# A nanobody against the mixed surface of a metal-sulfur cluster assembly factor

A surface built from strands, helices and loops makes conflicting demands on a binder. Nonpolar side chains are best covered, yet any charge or backbone group buried alongside them loses its water and needs a new partner. The metal-sulfur cluster assembly factor from Bacteroidota poses this problem, with leucines, valines and aromatic rings lying close to lysine and glutamates.

The target sequence, which may be one domain of the protein: METKAPDTLERVLETLKYIIDPEIGINIVDLGLVYKVTAEEERIYIELTLTTKGCPMSGTITTATQQILKRMFPTHGIEVELVWWPMWSPELITDEGRRQLDKM

The starting nanobody: QVQLVESGGGLVQVGGSLRLSCVVSGSISVIGPMGWYRQAPGKRREMVADIAVNGAAIYAGSVKGRFTISRDNAKKTSYLQMNNVKPEDTGVYYCRLSGRDSYWGQGTQVTVSS

Modelled complex:
Amino acid sequence: METKAPDTLERVLETLKYIIDPEIGINIVDLGLVYKVTAEEERIYIELTLTTKGCPMSGTITTATQQILKRMFPTHGIEVELVWWPMWSPELITDEGRRQLDKM
Amino acid sequence: QVQLVESGGGLVQVGGSLRLSCVVSGSISVIGPMGWYRQAPGKRREMVADIAVNGAAIYAGSVKGRFTISRDNAKKTSYLQMNNVKPEDTGVYYCRLSGRDSYWGQGTQVTVSS
Repeated sequence: METKAPDTLERVLETLKYIIDPEIGINIVDLGLVYKVTAEEERIYIELTLTTKGCPMSGTITTATQQILKRMFPTHGIEVELVWWPMWSPELITDEGRRQLDKM
Repeated sequence: QVQLVESGGGLVQVGGSLRLSCVVSGSISVIGPMGWYRQAPGKRREMVADIAVNGAAIYAGSVKGRFTISRDNAKKTSYLQMNNVKPEDTGVYYCRLSGRDSYWGQGTQVTVSS
């Protein structure tokens, strides 16, 4: 069966799985930190949260997100915004994320 | 502009099943947190289920074990599978897309009859 290339939003979500929260060791998608992905013809906008407000690694995660997306989507302007509502909770961790946490 | 359109509502017998769908469309392509809410006549709108972009789901206690929320990010669609429905499940079901800005659908009626 032929598979067409994933659309931009799908590619963005797959790309974000490469970003690891350095304090927890789980990618930001499985950890539930990606709150919204918006794609327009020349713009990608990401809303992220963090597991705790005031985390010293907040700049690291947002910068890594911008850098990987700029590399993978060179024709798009990349905007990454931290949002704090709704507050993150462990219920947002996927089954895969929980499985990885259990191995730590 | 982002629009949410619910479908799949209707009349269902007690103990039966119904599947609701909500499609996100518009001039902006978006994947974000989605949820289903319901409102019975004379009552406040209440959360039924929420689903994160990554598929993690949270349920109201009254529907846990009977309803299942899911999503297909490629189709920008959320689904609510309603099983073993009860009379108290009667109401208008609204789809929500959450974030900094929230969007609501117009609602789809679900009526549970004996």

Numbering runs sequentially along each chain and follows no antibody scheme. All structures and effects described here are computed, and none has been confirmed by experiment. Each mutant is made from, and compared with, the best design so far, called the baseline. Replacements are always in the binder.

## The CDR loops at the site

The first mutant combines I to V at position 31, P to K at position 33 and N to D at position 54. Its predicted strength of binding shrinks greatly, and no reliable complex emerges. In the baseline, I31 covers target L9 and L13 and pairs its backbone with target V37, P33 rests on target Y35, and N54 hydrogen-bonds to the backbone of target V29 and L92. Lost packing or the new charges could be responsible, but the replacements cannot be separated.

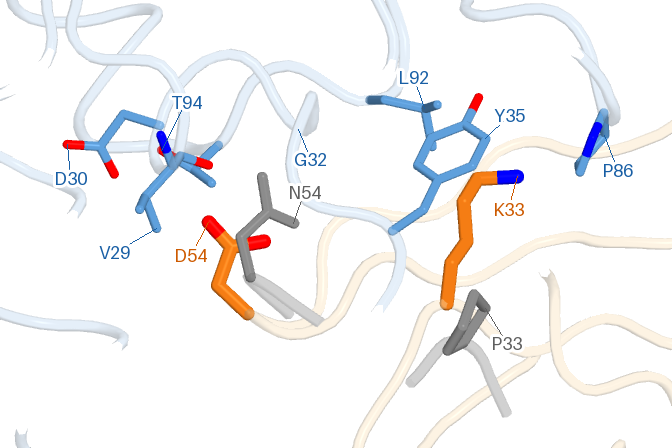
N to D at position 54 and P to K at position 33 near target V29, Y35 and L92, with old side chains gray, new ones orange and target residues blue. The close-ups each come from a single predicted structure, whose polar contacts are dashed; some don't hold up in repeat predictions, and the text doesn't count them.

It would seem that G to Y at position 32 leaves predicted affinity far lower. The glycine only grazes target Y35 and K36, and the mutant has no dependable placement. A broad, rigid ring may not fit here.

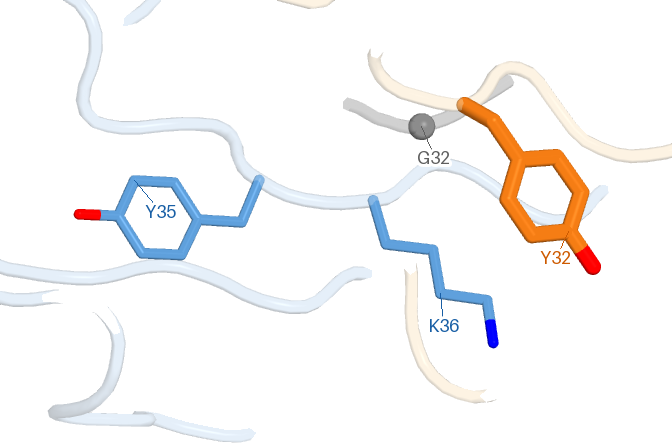
G to Y at position 32, beside target Y35 and K36.

The computed outcome of V to I at position 53, A to N at position 56 and S to W at position 98 is a large loss of binding. Originally V53 touches target L13, A56 touches target L92 and S98 skims target K36. Each replacement adds bulk, so crowding is plausible, but the uncertain complex cannot show where.

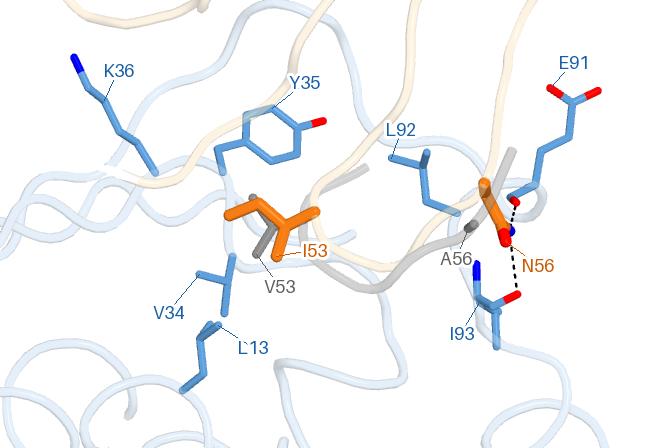
V to I at position 53 and A to N at position 56, with target L13, V34 and L92.

G to Q at position 32 is worth a look, because it greatly improves predicted binding. Glutamine packs against target K36, which glycine hardly reaches, and binder V53 gains contact with target Y35. A slender, flexible side chain can probably lie along the lysine where a ring cannot. This mutant becomes the baseline.

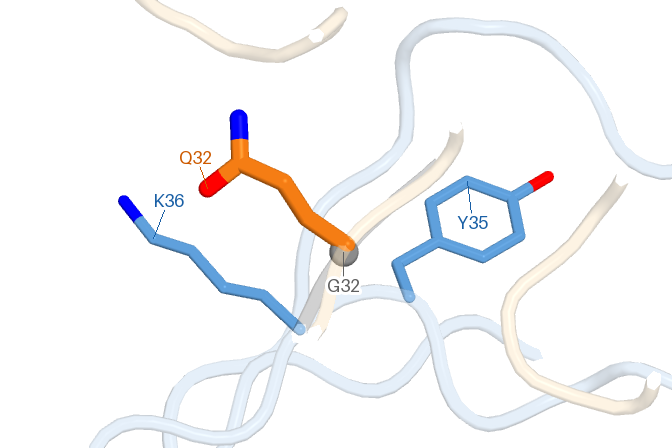
G to Q at position 32, beside target Y35 and K36.

## Side chains of CDR2 and CDR3

For the mutant with V to I at position 53, the modelled strength of binding falls. Valine touches target L13 and Y35, whereas isoleucine touches V34 instead. The extra carbon appears to relocate the packing without extending it.

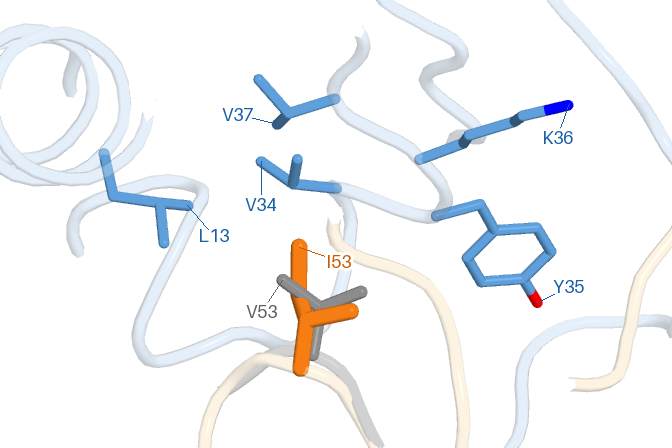
V to I at position 53, among target L13, V34 and Y35.

It would seem that R to M at position 100 leaves expected affinity lower. Arginine forms a salt bridge with target E81, while the uncharged methionine finds no lasting partner. The loss of that charge pair is the likely cause.

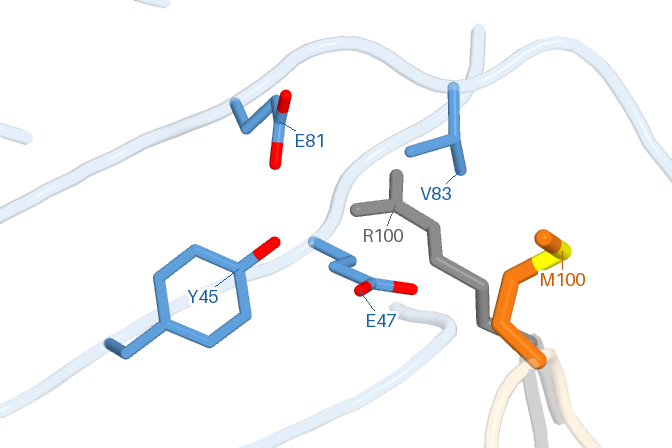
R to M at position 100, near target E47 and E81.

The outcome of N to I at position 54 is a steep loss of predicted binding, with no trustworthy complex. Asparagine packs against target V29 and T94 while bonding to the backbone of V29 and L92. An isoleucine side chain cannot form hydrogen bonds, which probably explains the loss.

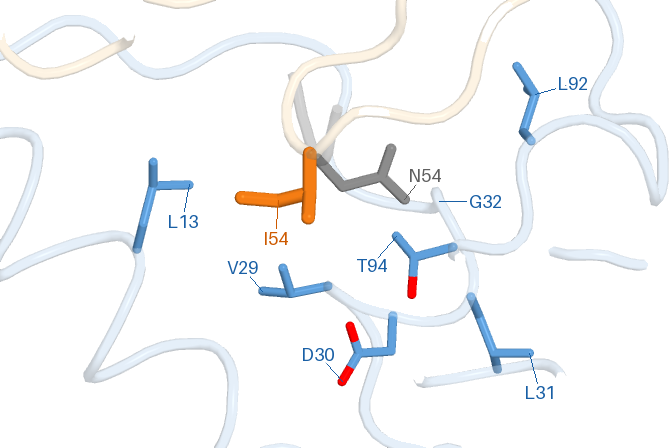
N to I at position 54, with target V29, L92 and T94.

## The strand edge and neighbouring pocket

The combination of S to K at position 29, I to L at position 31 and A to V at position 52 merits attention, because it impairs modelled binding. Positions 29 and 31 keep their backbone bonds to target A39 and V37, and V52 reaches target Y35. However, the nanobody shifts. Binder D50 gains a salt bridge with target K36, but V30 leaves that lysine and N54 loses its hold on target V29. The new contacts apparently do not repay those lost.

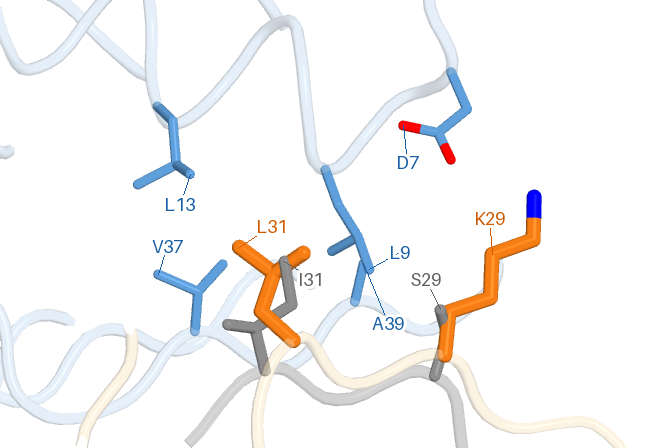
I to L at position 31 and S to K at position 29, with target L9, L13, V37 and A39.

With S to E at position 29, I to T at position 31 and P to A at position 33, predicted binding weakens sharply. No convincing complex forms. Threonine offers less nonpolar surface to target L9 and L13, and alanine removes proline's restraint on the loop, though no single replacement can be blamed.

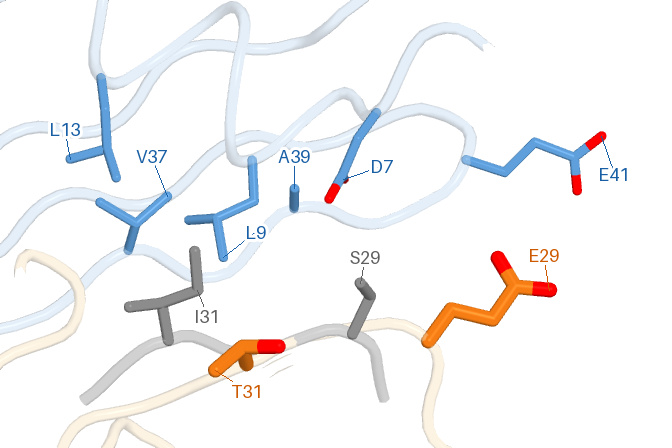
I to T at position 31 and S to E at position 29, with target D7, L9 and L13.

It appears that N to M at position 54 leaves computed affinity much lower. Methionine still packs on target V29 and T94 and even reaches L13, but the hydrogen bonds vanish, and binder I58 parts from target E91. As with isoleucine, nonpolar contact seems a poor substitute for bonding to the target's backbone.

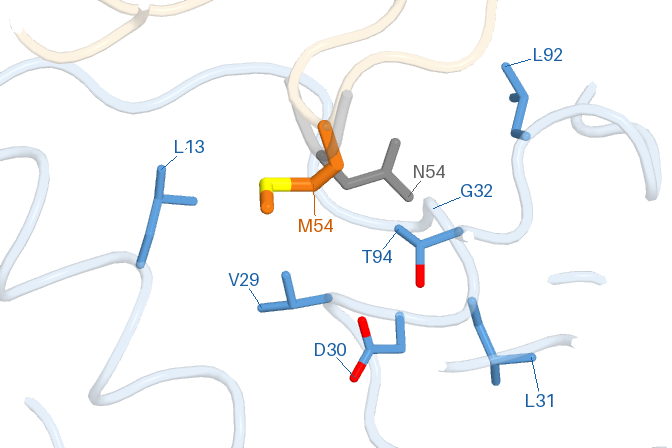
N to M at position 54, with target L13, V29, L92 and T94.

The predicted outcome of P to V at position 33 is a gain in binding. Proline, which in this baseline only brushes target Y35, has no backbone NH to donate. Valine has one, and it forms a backbone-to-backbone hydrogen bond with Y35 while packing on Y35 and target P86. This plausibly extends the pairing along the target's strand. Binder Y37 also meets target W85, and the mutant becomes the baseline.

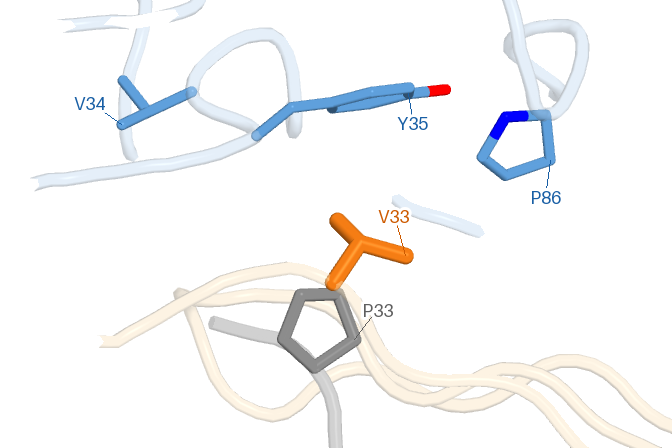
P to V at position 33, with target V34, Y35 and P86.

The mutant with Q to N at position 32, A to V at position 52 and N to Q at position 54 deserves a look, because it severely impairs predicted binding. N32 still touches target K36, and V52 packs on target L92. The longer Q54 keeps the bond to target V29 but not that to L92, and binder I28 loses target T38 and E40. Amide reach may matter at position 54, although this mutant does not isolate it.

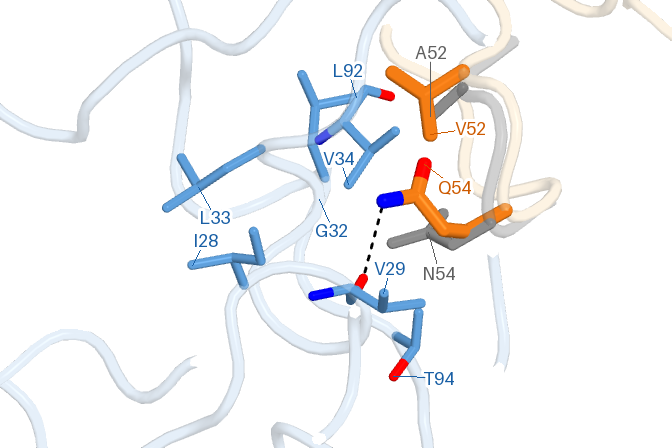
N to Q at position 54 and A to V at position 52, with target V29, G32, L92 and T94.

## The loops around target Y35 and K36

For S to V at position 98, the expected strength of binding drops steeply, and the nanobody cannot be placed with confidence. In this baseline the serine hydrogen-bonds to the backbone of target Y35. Valine lacks the hydroxyl and is bulkier, either of which could disrupt the fit.

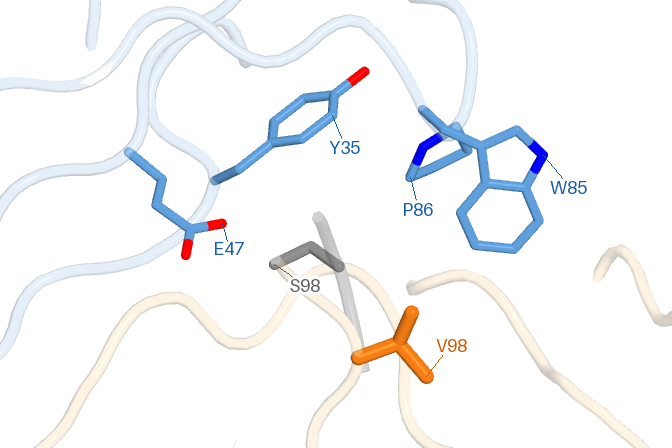
S to V at position 98, with target Y35, E47 and W85.

It would seem that V to I at position 53, now in the presence of binder V33, leaves predicted affinity lower. Valine packs on target V34 and Y35, but isoleucine keeps no stable contact. The nanobody moves, and binder S29 loses its backbone bond to target A39. The larger side chain may not fit this arrangement of the loops.

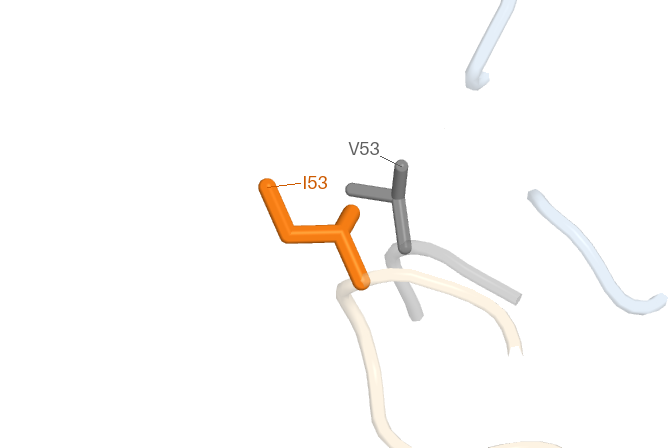
V to I at position 53, with the old binder laid onto the new pose and no target residue close enough to draw.

The modelled outcome of S to D at position 29, Q to G at position 32 and V to I at position 53 is a gain in binding. D29 keeps the backbone bond to target A39, despite the like charge of nearby target D7. G32 gives up packing on target K36, while I53 spans target L13 and V34. The backbones of binder S98 and R100 bond to target K36 and E47, and binder W104 meets target W85.

Isoleucine alone fares worse in both earlier settings, so the gain seems to depend on the combination. Glycine may leave the loops room to settle, but no mutant tests this separately. All three replacements enter the baseline.

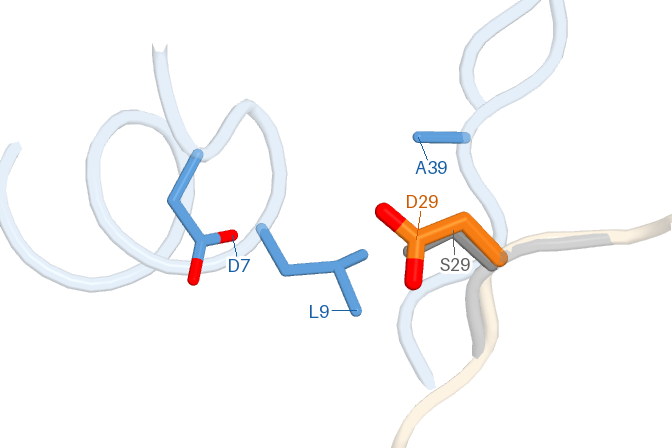
S to D at position 29, with target D7, L9 and A39.

## The rim of the interface

S to I at position 102 is worth a look, because it doesn't move predicted binding appreciably. Serine scarcely reaches target W85, and isoleucine makes no consistent contact. Binder D50 and W104 lose their packing on target P86 and W85, at little apparent cost. The baseline stands.

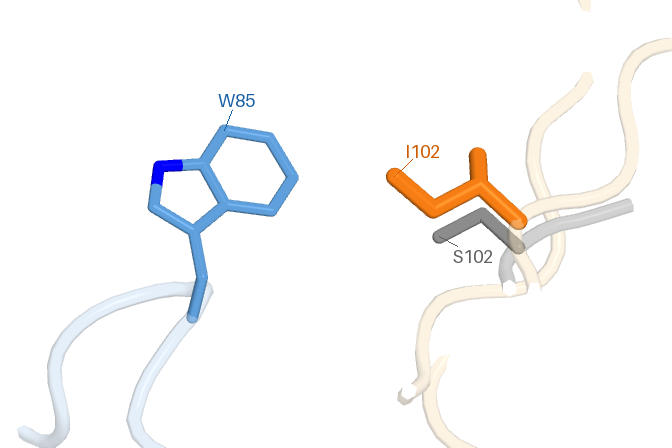
S to I at position 102, near target W85.

With D to F at position 29, V to T at position 30 and G to S at position 99, the computed strength of binding shrinks. F29 adds packing on target A5 and P6, T30 hydrogen-bonds to target T38, and S99 merely skims target E47. Binder S98 loses its backbone bond to target K36. That may outweigh the gains, but the contacts do not settle the cause.

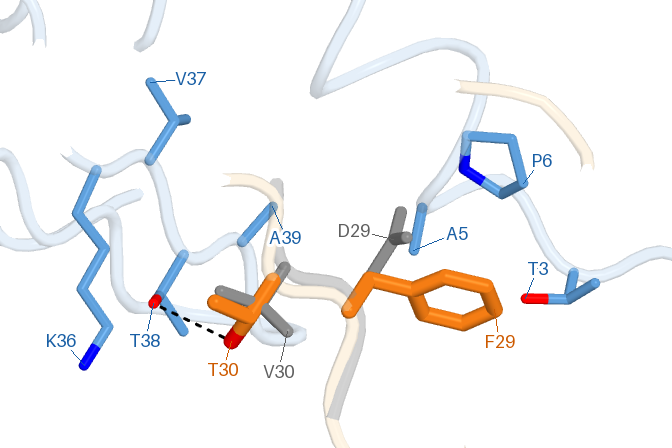
D to F at position 29 and V to T at position 30, with target A5, P6, K36 and T38.

It appears that Y to L at position 103 leaves expected affinity about where it was. Tyrosine only grazes target K36 and leucine has no regular partner, so the position probably contributes little. The replacement is not kept.

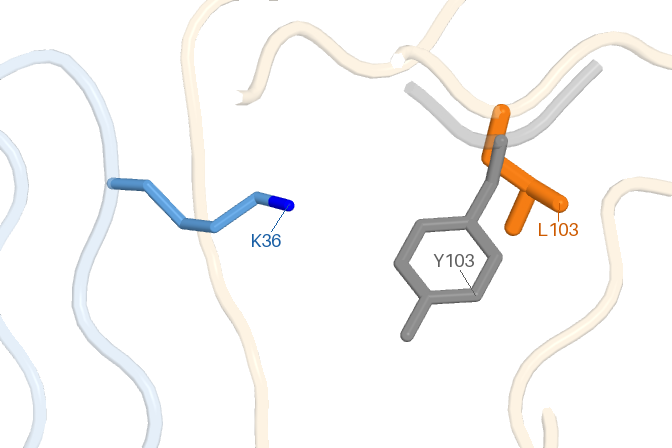
Y to L at position 103, near target K36.

The outcome of I to L at position 28 is no real change in predicted binding. Leucine packs on target T38 and E40, where isoleucine only brushes T38, but binder W104 loses target W85. These changes may offset each other, and the baseline is retained.

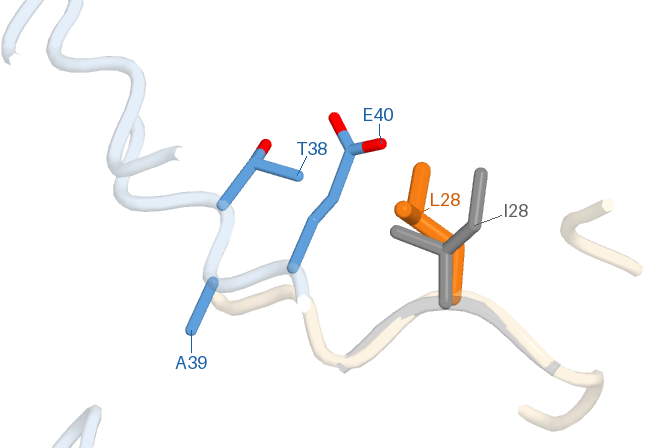
I to L at position 28, with target T38, A39 and E40.

## The whole interface

The best design carries S to D at position 29, P to V at position 33 and V to I at position 53, with position 32 back at glycine. Its interface is modelled with confidence, and it is predicted to bind far better than the starting nanobody.

Its sequence: QVQLVESGGGLVQVGGSLRLSCVVSGSIDVIGVMGWYRQAPGKRREMVADIAINGAAIYAGSVKGRFTISRDNAKKTSYLQMNNVKPEDTGVYYCRLSGRDSYWGQGTQVTVSS

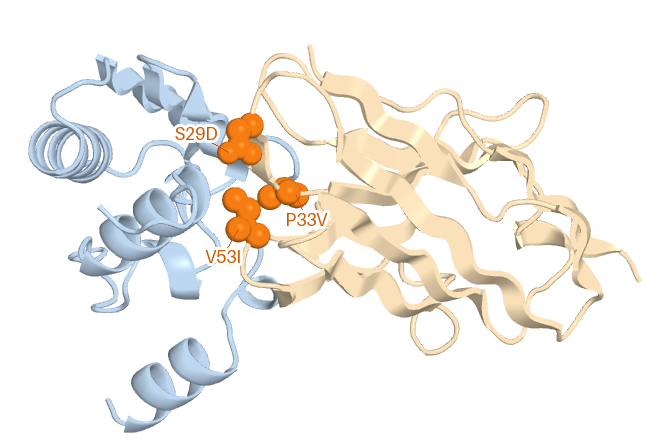
The final complex, with the target pale blue, the binder pale orange and the side chains that differ from the start as orange spheres.

The predictions favor a CDR1 that pairs with the target's strand, binder positions 29, 31 and 33 bonding backbone to backbone with target A39, V37 and Y35. Valine suits position 33 better than proline. Nonpolar side chains complete this region, with binder I31 on target L9 and binder I53 on target L13 and V34, although isoleucine at 53 is favored only together with D29 and G32. Position 32 takes glycine or glutamine according to its neighbours.

The polar positions appear more exacting. The predictions favor asparagine at 54 for the backbone of target V29 and L92, a small serine at 98, and arginine at 100 opposite target E81. They give little reason to alter positions 28, 102 or 103. They argue against tyrosine at 32, nonpolar replacements at 54, 98 or 100, and added packing that comes at the expense of hydrogen bonds to the target's backbone.